# Antibody substitutions against an Amygdalobacter DUF370 domain-containing protein

Target: MYIDIGGNIWIEHKKIVAVFDLDSITEAAKNKSGQFLHYAAENARLIPAEPESLPLSLVLTVRAAYLSPYNSRKLIERMRRS

Starting Fv, with heavy chain (HC) and light chain (LC) each numbered sequentially: VH: QVQLQESGPGLVKPSQTLSLTCSFSGFSFNRKRMRVGWIRQPSGKGLEWLAHIYYNDDKDYNPSLKSRLTISKDTSKNQVSLKITSVTAADTAVYFCARDFLFGYSRIDWGQGTLVTVSS VL: DIQMTQSTSSLSASVGDRVTITCRASQDVGYLLSWYQQKPGKAVKLLIYYYNYLKSGVPSRFSGSGSGTDYTLTISSLQQEDFATYFCLQYFDDPLTFGQGTKLEIK

Predicted structure:
């Protein structure tokens, strides 16, 4: 079962390790969220699914971390129904 | 279309306060990660970040300048303002307004810049 | 803070030359690096973002490469209008930091 994460990129559900919500981050939380994104970028290639769009979520796989224009709640709901 | 326009006094005398205004169009200040900030460039030198202000009125200042900087916004006018107190010749620069997003990963929108000269 | 270094402050080349401009970060920036062009009296112009994505409307003679801490802007065949200062920007981590610029002079 494949999940659409934007930019005509489809990820097999079982390969998704985590979905991180970017849209709710505030300046006050930026250091903790930044450490996570930094770690993800160093251990997996950070790939914008839609390079011209503001990313709303990060979809982590073992091979790459995808910046998705879809919000994390929408992606999680798609994953539960697939 | 996103547009940002800086306005400032052009000439400021030493020890006075420099006031800058950024007027923007093509977006509203309505996203949590959205921030508008100021970057300056002295003649023949590199760019220096000064401050950001966020949607929720959180502020972030360059630590080396923080005691002299005040950033504020007026969302009803689509404006962000910067004040720099006690100016010297070292504050002579082109000042740019810019909009980006915290963890925005490719989206910085720049104004055209406005020259401010600090001189007697 | 992540420091960005452009080791060459000024570079001379002729029309038609292949030119490279380098940028080094003090730590891994995860491809989150942009290249800008600045001409005297003009606004800054985004050329490349996410290390190698060409901004819409930018000539294809511009390209980006690199990884980790080392990034390169390449102009494959220099044109007369490419006289400008070029600088990199990292946006991996706050504060946003810039290279000091490389002035490209055309002989």
């Amino acid at each position: 079962m494949y999940i659409d994460i934007g930019g005509n990129i489809w990820i097999e559900h079982k390969k998704i390790v985590a979905v991180f919500d970017l849209d709710s981050i505030t300046e006050a939380a930026k250091n903790k969220s930044g450490q996570f994104l930094h770690y993800a970028a160093e251990n997996a290639r950070l790939i914008p699914a839609e390079p011209e769009s503001l990313p709303l979520s990060l979809v982590l796989t073992v091979r790459a971390a995808y910046l998705s224009p879809y919000n994390s709640r929408k992606l999680i709901e798609r994953m539960r129904r697939s | 279309q996103v547009q940002l326009q800086e306005s400032g006094p052009g000439l400021v005398k030493p020890s006075q306060t420099l006031s800058l205004t950024c007027s923007f169009s093509g977006f509203s200040f309505n996203r949590k990660r959205m921030r508008v900030g100021w970057i300056r460039q002295p003649s023949g030198k590199g760019l220096e970040w000064l401050a950001h202000i966020y949607y929720n009125d959180d502020k972030d200042y360059n630590p080396s300048l923080k005691s002299r900087l005040t950033i504020s916004k007026d969302t009803s006018k689509n404006q962000v303002s910067l004040k720099i107190t006690s100016v010297t010749a070292a504050d002579t620069a082109v000042y740019f307004c810019a909009r980006d997003f915290l963890f925005g990963y490719s989206r910085i929108d720049w104004g055209q810049g406005t020259l401010v000269t600090v001189s007697s | 803070d992540i420091q960005m270094t452009q080791s060459t402050s000024s570079l001379s080349a002729s029309v038609g030359d292949r030119v490279t401009i380098t940028c080094r970060a003090s730590q891994d920036v995860g491809y989150l690096l942009s290249w800008y062009q600045q001409k005297p009296g003009k606004a800054v112009k985004l050329l490349i973002y996410y290390y190698n994505y060409l901004k819409s409307g930018v000539p294809s003679r511009f390209s980006g490469s690199g990884s980790g801490t080392d990034y390169t802007l390449t102009i494959s065949s220099l044109q007369q209008e490419d006289f400008a200062t070029y600088f990199c920007l990292q946006y991996f981590d706050d504060p946003l930091t810039f290279g000091q610029g490389t002035k490209l002079e055309i002989k």

All structures and all changes in binding are computed rather than measured.

## 1. HC position 101

The first candidate substitutes F to V at HC position 101, where the CDR-H3 phenylalanine rests against target L54. Predicted binding is about as strong as in the starting design, which remains the working design. Valine still reaches L54, suggesting that a smaller hydrophobic side chain suffices.

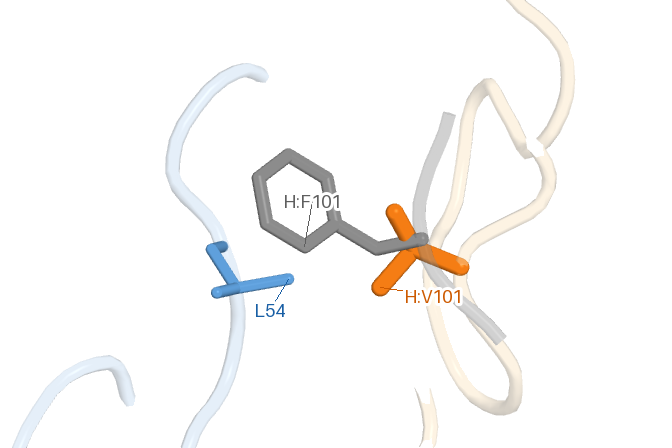
HC F to V at position 101 beside target L54, with the old side chain gray, the new one orange and target residues blue. Dashes in these pictures mark polar contacts in a single prediction; some don't hold up in repeat predictions, and the text doesn't count them.

## 2. LC position 94

D to W at LC position 94 replaces a CDR-L3 aspartate that forms a salt bridge with target K30. Predicted binding persists essentially unchanged, and the working design stays. Tryptophan lies against target N31, and HC N56 and D60 gain hydrogen bonds to target E27 and N31, respectively, which may offset the lost bridge.

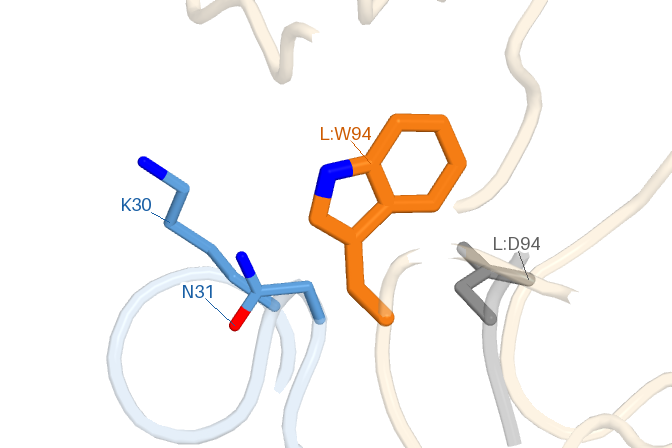
LC D to W at position 94, with target K30 and N31.

## 3. LC position 50

Y to W at LC position 50 alters a CDR-L2 tyrosine that touches target L46 and P48 and hydrogen-bonds to the L46 backbone. Modelled affinity holds steady, so the substitution is not kept. Tryptophan loses the hydrogen bond but additionally reaches target L37 and L67, plausibly an even trade on this hydrophobic patch.

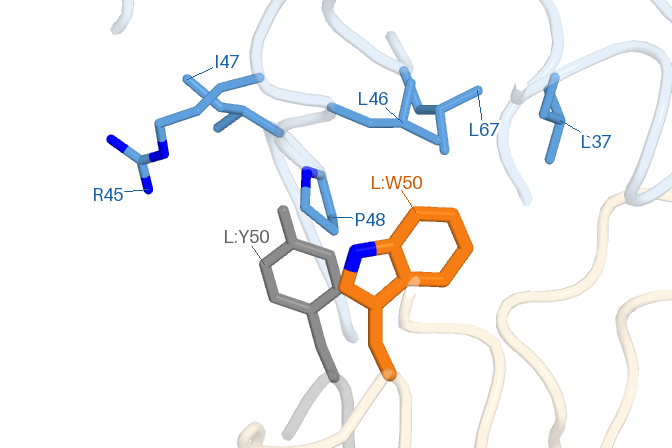
LC Y to W at position 50, with target L37, R45, L46, I47, P48 and L67.

## 4. LC position 51

Y to E at LC position 51 replaces a tyrosine hydrogen-bonded to target R45. Judged against the working design, it confers improved predicted binding and is carried forward. Glutamate forms a salt bridge with R45, and the LC Y50 backbone gains a hydrogen bond to the same arginine. Charge complementarity is the likely reason for the gain.

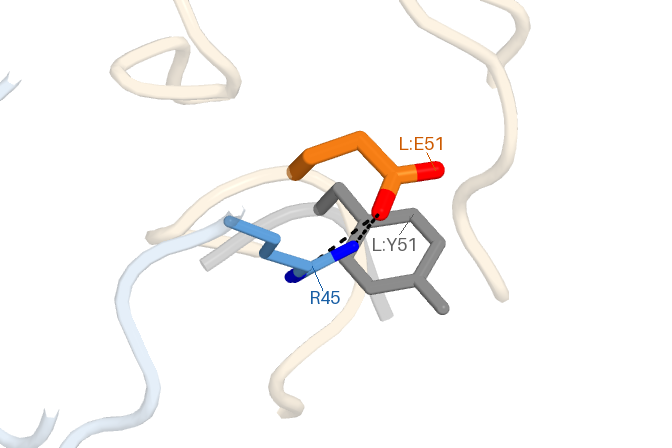
LC Y to E at position 51, with target R45.

## 5. HC positions 33 and 102

This candidate combines R to G at HC position 33 with L to E at HC position 102. The arginine touches target L22, T26 and L54, forms a salt bridge with D23 and hydrogen-bonds to the P55 backbone. The leucine meets target T26, K30 and S33.

Adopting both would bring a large predicted loss of binding, so neither is kept. Glycine only grazes T26, and glutamate retains only K30. Both sites lose packing, and this candidate cannot apportion the cost.

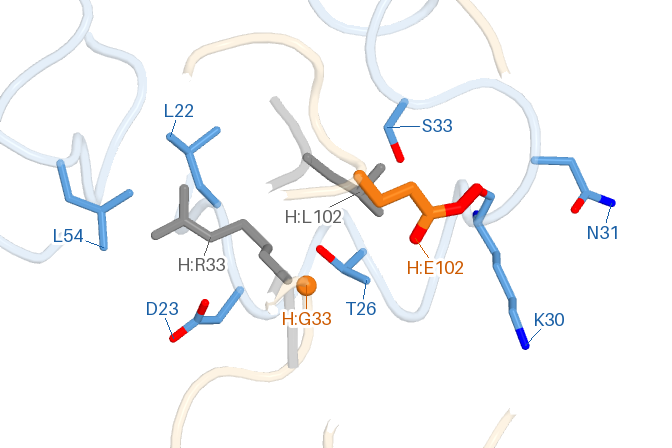
HC R to G at position 33 and L to E at position 102, with target L22, D23, T26, K30, N31, S33 and L54.

## 6. LC positions 50 and 56

Y to I at LC position 50 accompanies S to D at LC position 56. The tyrosine touches target P48, and the backbones at the two positions hydrogen-bond to target R45 and E52, respectively. The pair is expected to weaken binding and is dropped. Those contacts survive, but aspartate now sits against the like-charged E52. Repulsion may contribute, as may the missing aromatic ring.

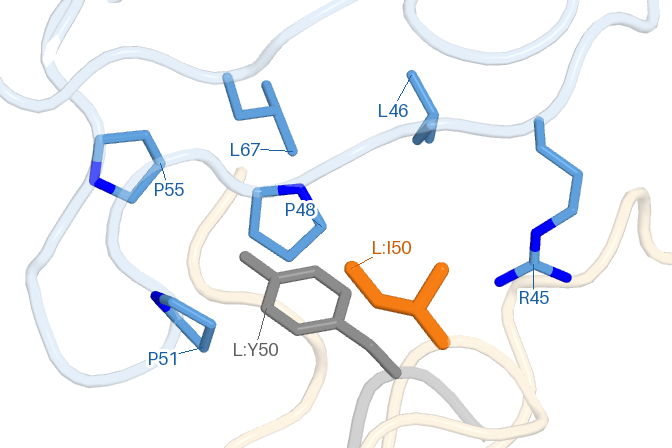
LC Y to I at position 50, with target R45, L46, P48, P51, P55 and L67.

## 7. HC position 31

R to T at HC position 31 replaces a CDR-H1 arginine paired with target D23. In this variant, predicted binding matches that of the working design, which is retained. Threonine hydrogen-bonds to D23, so a neutral donor appears to be an adequate partner.

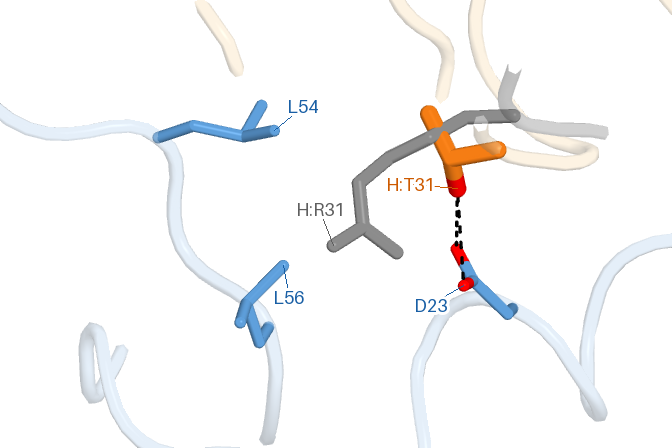
HC R to T at position 31, with target D23, L54 and L56.

## 8. HC position 33

R to Y at HC position 33 exchanges the arginine that bridges to target D23 and touches L22, T26, L54 and P55. Computed binding stays about level, and arginine remains. Tyrosine keeps the contacts with L22 and D23 and the hydrogen bond to the P55 backbone, while HC K32 newly engages D23. The salt bridge seems dispensable when these interactions are present.

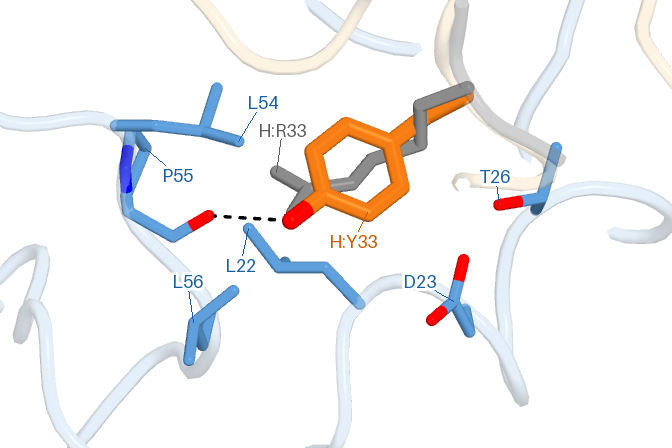
HC R to Y at position 33, with target L22, D23, T26, L54, P55 and L56.

## 9. HC positions 33 and 103

R to I at HC position 33 is paired with F to Y at HC position 103. The arginine holds target D23 and P55, and the phenylalanine contacts target L22, I25, S33 and L37.

With both introduced, predicted affinity falls, and the working design stands. Tyrosine adds hydrogen bonds to target T26. Isoleucine still touches L22 and D23 but lacks both the salt bridge and the bond to P55. That loss may matter, although HC R31 takes up a bond to P55 and neither substitution is isolated.

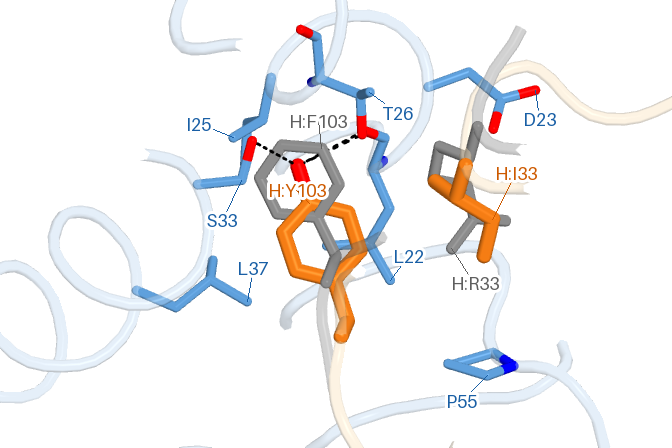
HC F to Y at position 103 and R to I at position 33, with target L22, D23, I25, T26, S33, L37 and P55.

## 10. LC position 27

Q to N at LC position 27 shortens a CDR-L1 side chain that only brushes target Q35. It confers no appreciable change in predicted binding and is not adopted. Asparagine has no persistent target contact, consistent with a peripheral position.

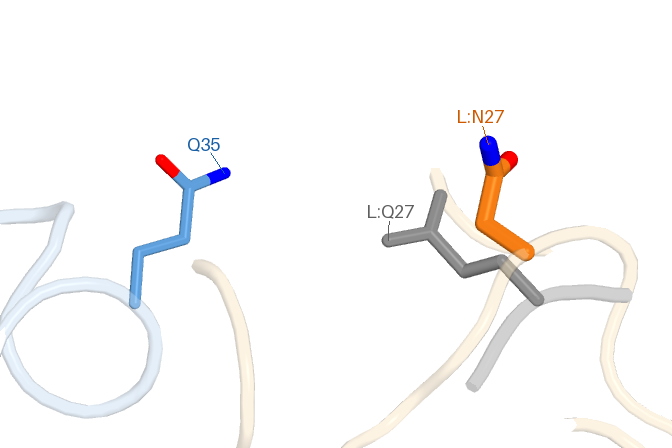
LC Q to N at position 27, with target Q35.

## 11. HC position 108 and LC positions 29 and 92

The substitutions are I to L at HC position 108, V to I at LC position 29 and F to S at LC position 92. Only the phenylalanine consistently contacts the target, touching G34, Q35 and H38 and forming a backbone hydrogen bond with G34.

Taking on all three would leave modelled binding much the same, and none is kept. Serine makes only glancing contact with G34 and Q35, and the other two remain off the target. The contacts do not explain why losing the ring is tolerated.

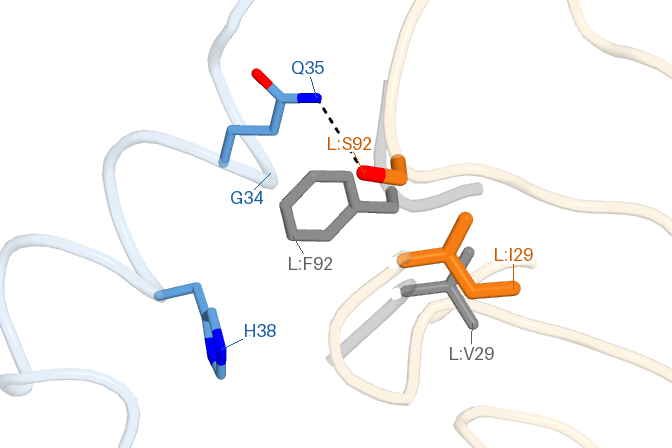
LC F to S at position 92 and V to I at position 29, with target G34, Q35 and H38.

## 12. LC positions 31 and 50

Y to R at LC position 31 accompanies Y to E at LC position 50. The first tyrosine lies against target R45, and the second touches target P48 and bonds to R45 through its backbone.

The combination is predicted to weaken binding and is set aside. Arginine places positive charge beside R45, and glutamate trades P48 for target L46. LC Y49 also loses hydrogen bonds to target P51 and E52. Repulsion and poorer aromatic packing are both plausible causes.

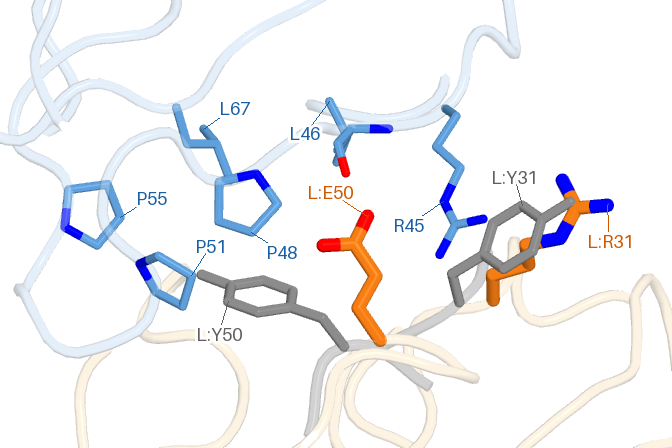
LC Y to E at position 50 and Y to R at position 31, with target R45, L46, P48, P51, P55 and L67.

## 13. HC position 108 and LC position 96

I to V at HC position 108 and L to Y at LC position 96 change two residues without stable target contacts. Predicted binding is stronger in this variant, which becomes the working design. Valine stays off the target, and tyrosine lightly touches target N31. HC Y55 and S106 gain hydrogen bonds to target E27 and the P51 backbone, respectively, while HC R107 loses one to target E52. The benefit may be indirect and cannot be assigned to either substitution.

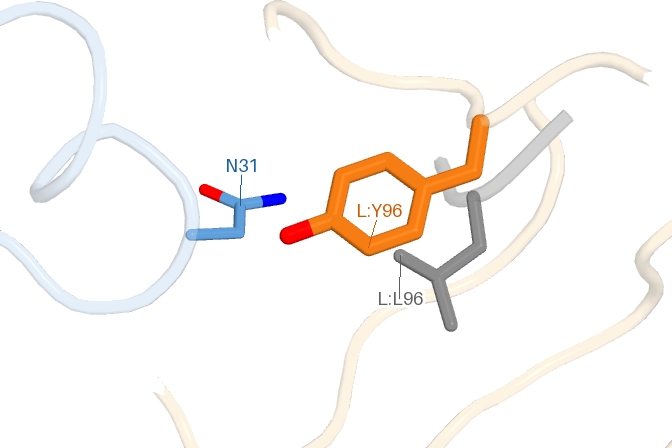
LC L to Y at position 96, with target N31.

## 14. HC positions 103 and 106 and LC position 94

This candidate combines F to H at HC position 103, S to D at HC position 106 and D to N at LC position 94. The phenylalanine contacts target L22, T26, S33, G34 and L37. The serine touches target E52 and bonds to the P51 backbone, and the aspartate now hydrogen-bonds to target N31.

Predicted binding improves, and all three are carried forward. Histidine keeps T26, S33 and L37 and adds a hydrogen bond to S33. HC D106 scarcely touches P51 and E52, while LC N94 preserves the bond to N31. HC R35 and H52 also bond to N31, so a richer polar network may underlie the joint gain.

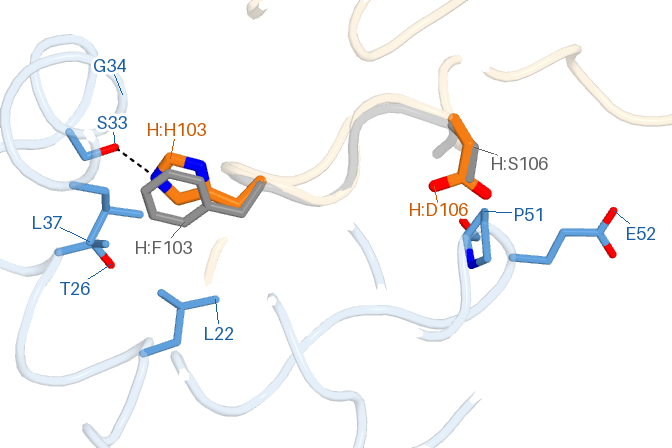
HC F to H at position 103 and S to D at position 106, with target L22, T26, S33, G34, L37, P51 and E52.

## 15. HC position 102

L to E at HC position 102 replaces the leucine resting on target T26 and K30. Predicted affinity falls sharply, and leucine stays. The complex cannot be modelled with confidence, so no new contacts can be assigned. The site probably needs nonpolar packing despite the nearby lysine, and this substitution could account for much of the loss in candidate 5.

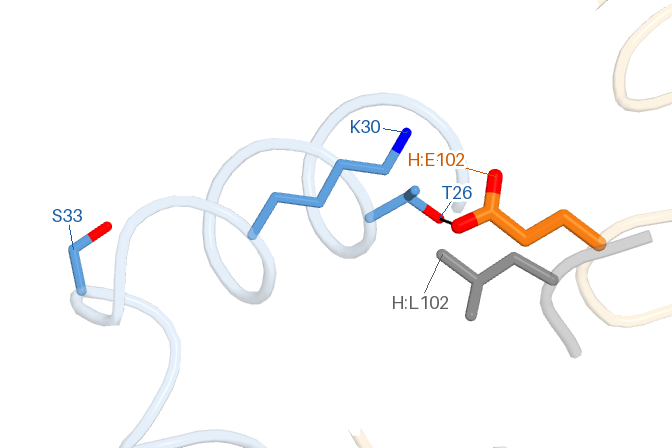
HC L to E at position 102, with target T26, K30 and S33.

## 16. HC position 60 and LC position 50

D to W at HC position 60 is combined with Y to M at LC position 50. The CDR-H2 aspartate forms a salt bridge with target K30 and a hydrogen bond to the N31 backbone. The tyrosine contacts target R45, P48 and L67.

The pair confers greatly diminished predicted binding and is not kept. Tryptophan makes no lasting target contact, and HC R35 and H52 lose their bonds to N31. Methionine keeps R45 and P48 but loses L67. Disruption around K30 and N31 is a likely cause, though the substitutions are not separated.

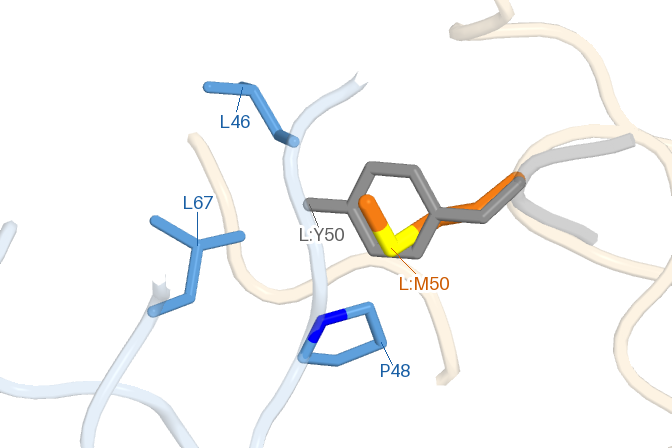
LC Y to M at position 50, with target L46, P48 and L67.

## Final design and target preferences

The best design overall is candidate 14: VH: QVQLQESGPGLVKPSQTLSLTCSFSGFSFNRKRMRVGWIRQPSGKGLEWLAHIYYNDDKDYNPSLKSRLTISKDTSKNQVSLKITSVTAADTAVYFCARDFLHGYDRVDWGQGTLVTVSS VL: DIQMTQSTSSLSASVGDRVTITCRASQDVGYLLSWYQQKPGKAVKLLIYYENYLKSGVPSRFSGSGSGTDYTLTISSLQQEDFATYFCLQYFDNPYTFGQGTKLEIK

It carries HC H103, D106 and V108 and LC E51, N94 and Y96. Its interface is modelled with confidence, and its predicted binding is far stronger than that of the starting design.

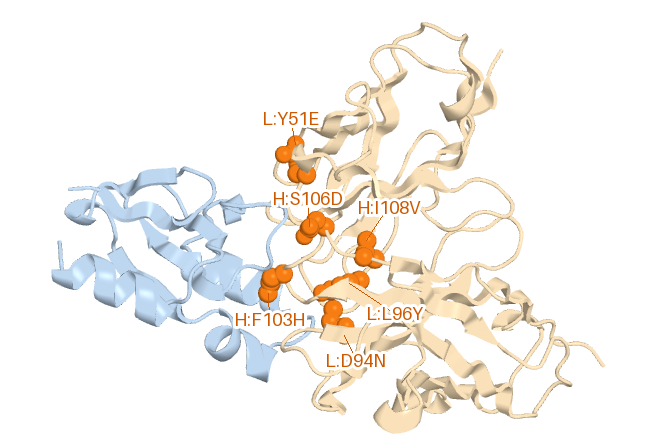
The final complex, with the target pale blue, the binder pale orange and side chains that differ from the start as orange spheres.

The predictions favor an acidic side chain at LC 51, opposite target R45, the only improvement traced to a single substitution. Around target K30 and N31, they favor HC D60 within a polar network that includes HC R35, HC H52 and LC N94. In CDR-H3, they favor leucine at HC 102 against target T26 and K30, and are compatible with a hydrogen-bonding ring at HC 103 beside target S33.

HC 33 appears to need a long side chain, arginine or tyrosine, that meets target D23 and bonds to the P55 backbone. LC 50 appears to suit an aromatic ring over target P48 and L67, although every nonaromatic replacement comes with a second substitution. HC 31, HC 101, LC 27 and LC 92 tolerate the smaller residues tried.

The clearest feature to avoid is glutamate at HC 102. With less certainty, the predictions also disfavor tryptophan at HC 60, glycine or isoleucine at HC 33, positive charge at LC 31 beside target R45, and negative charge at LC 56 beside target E52.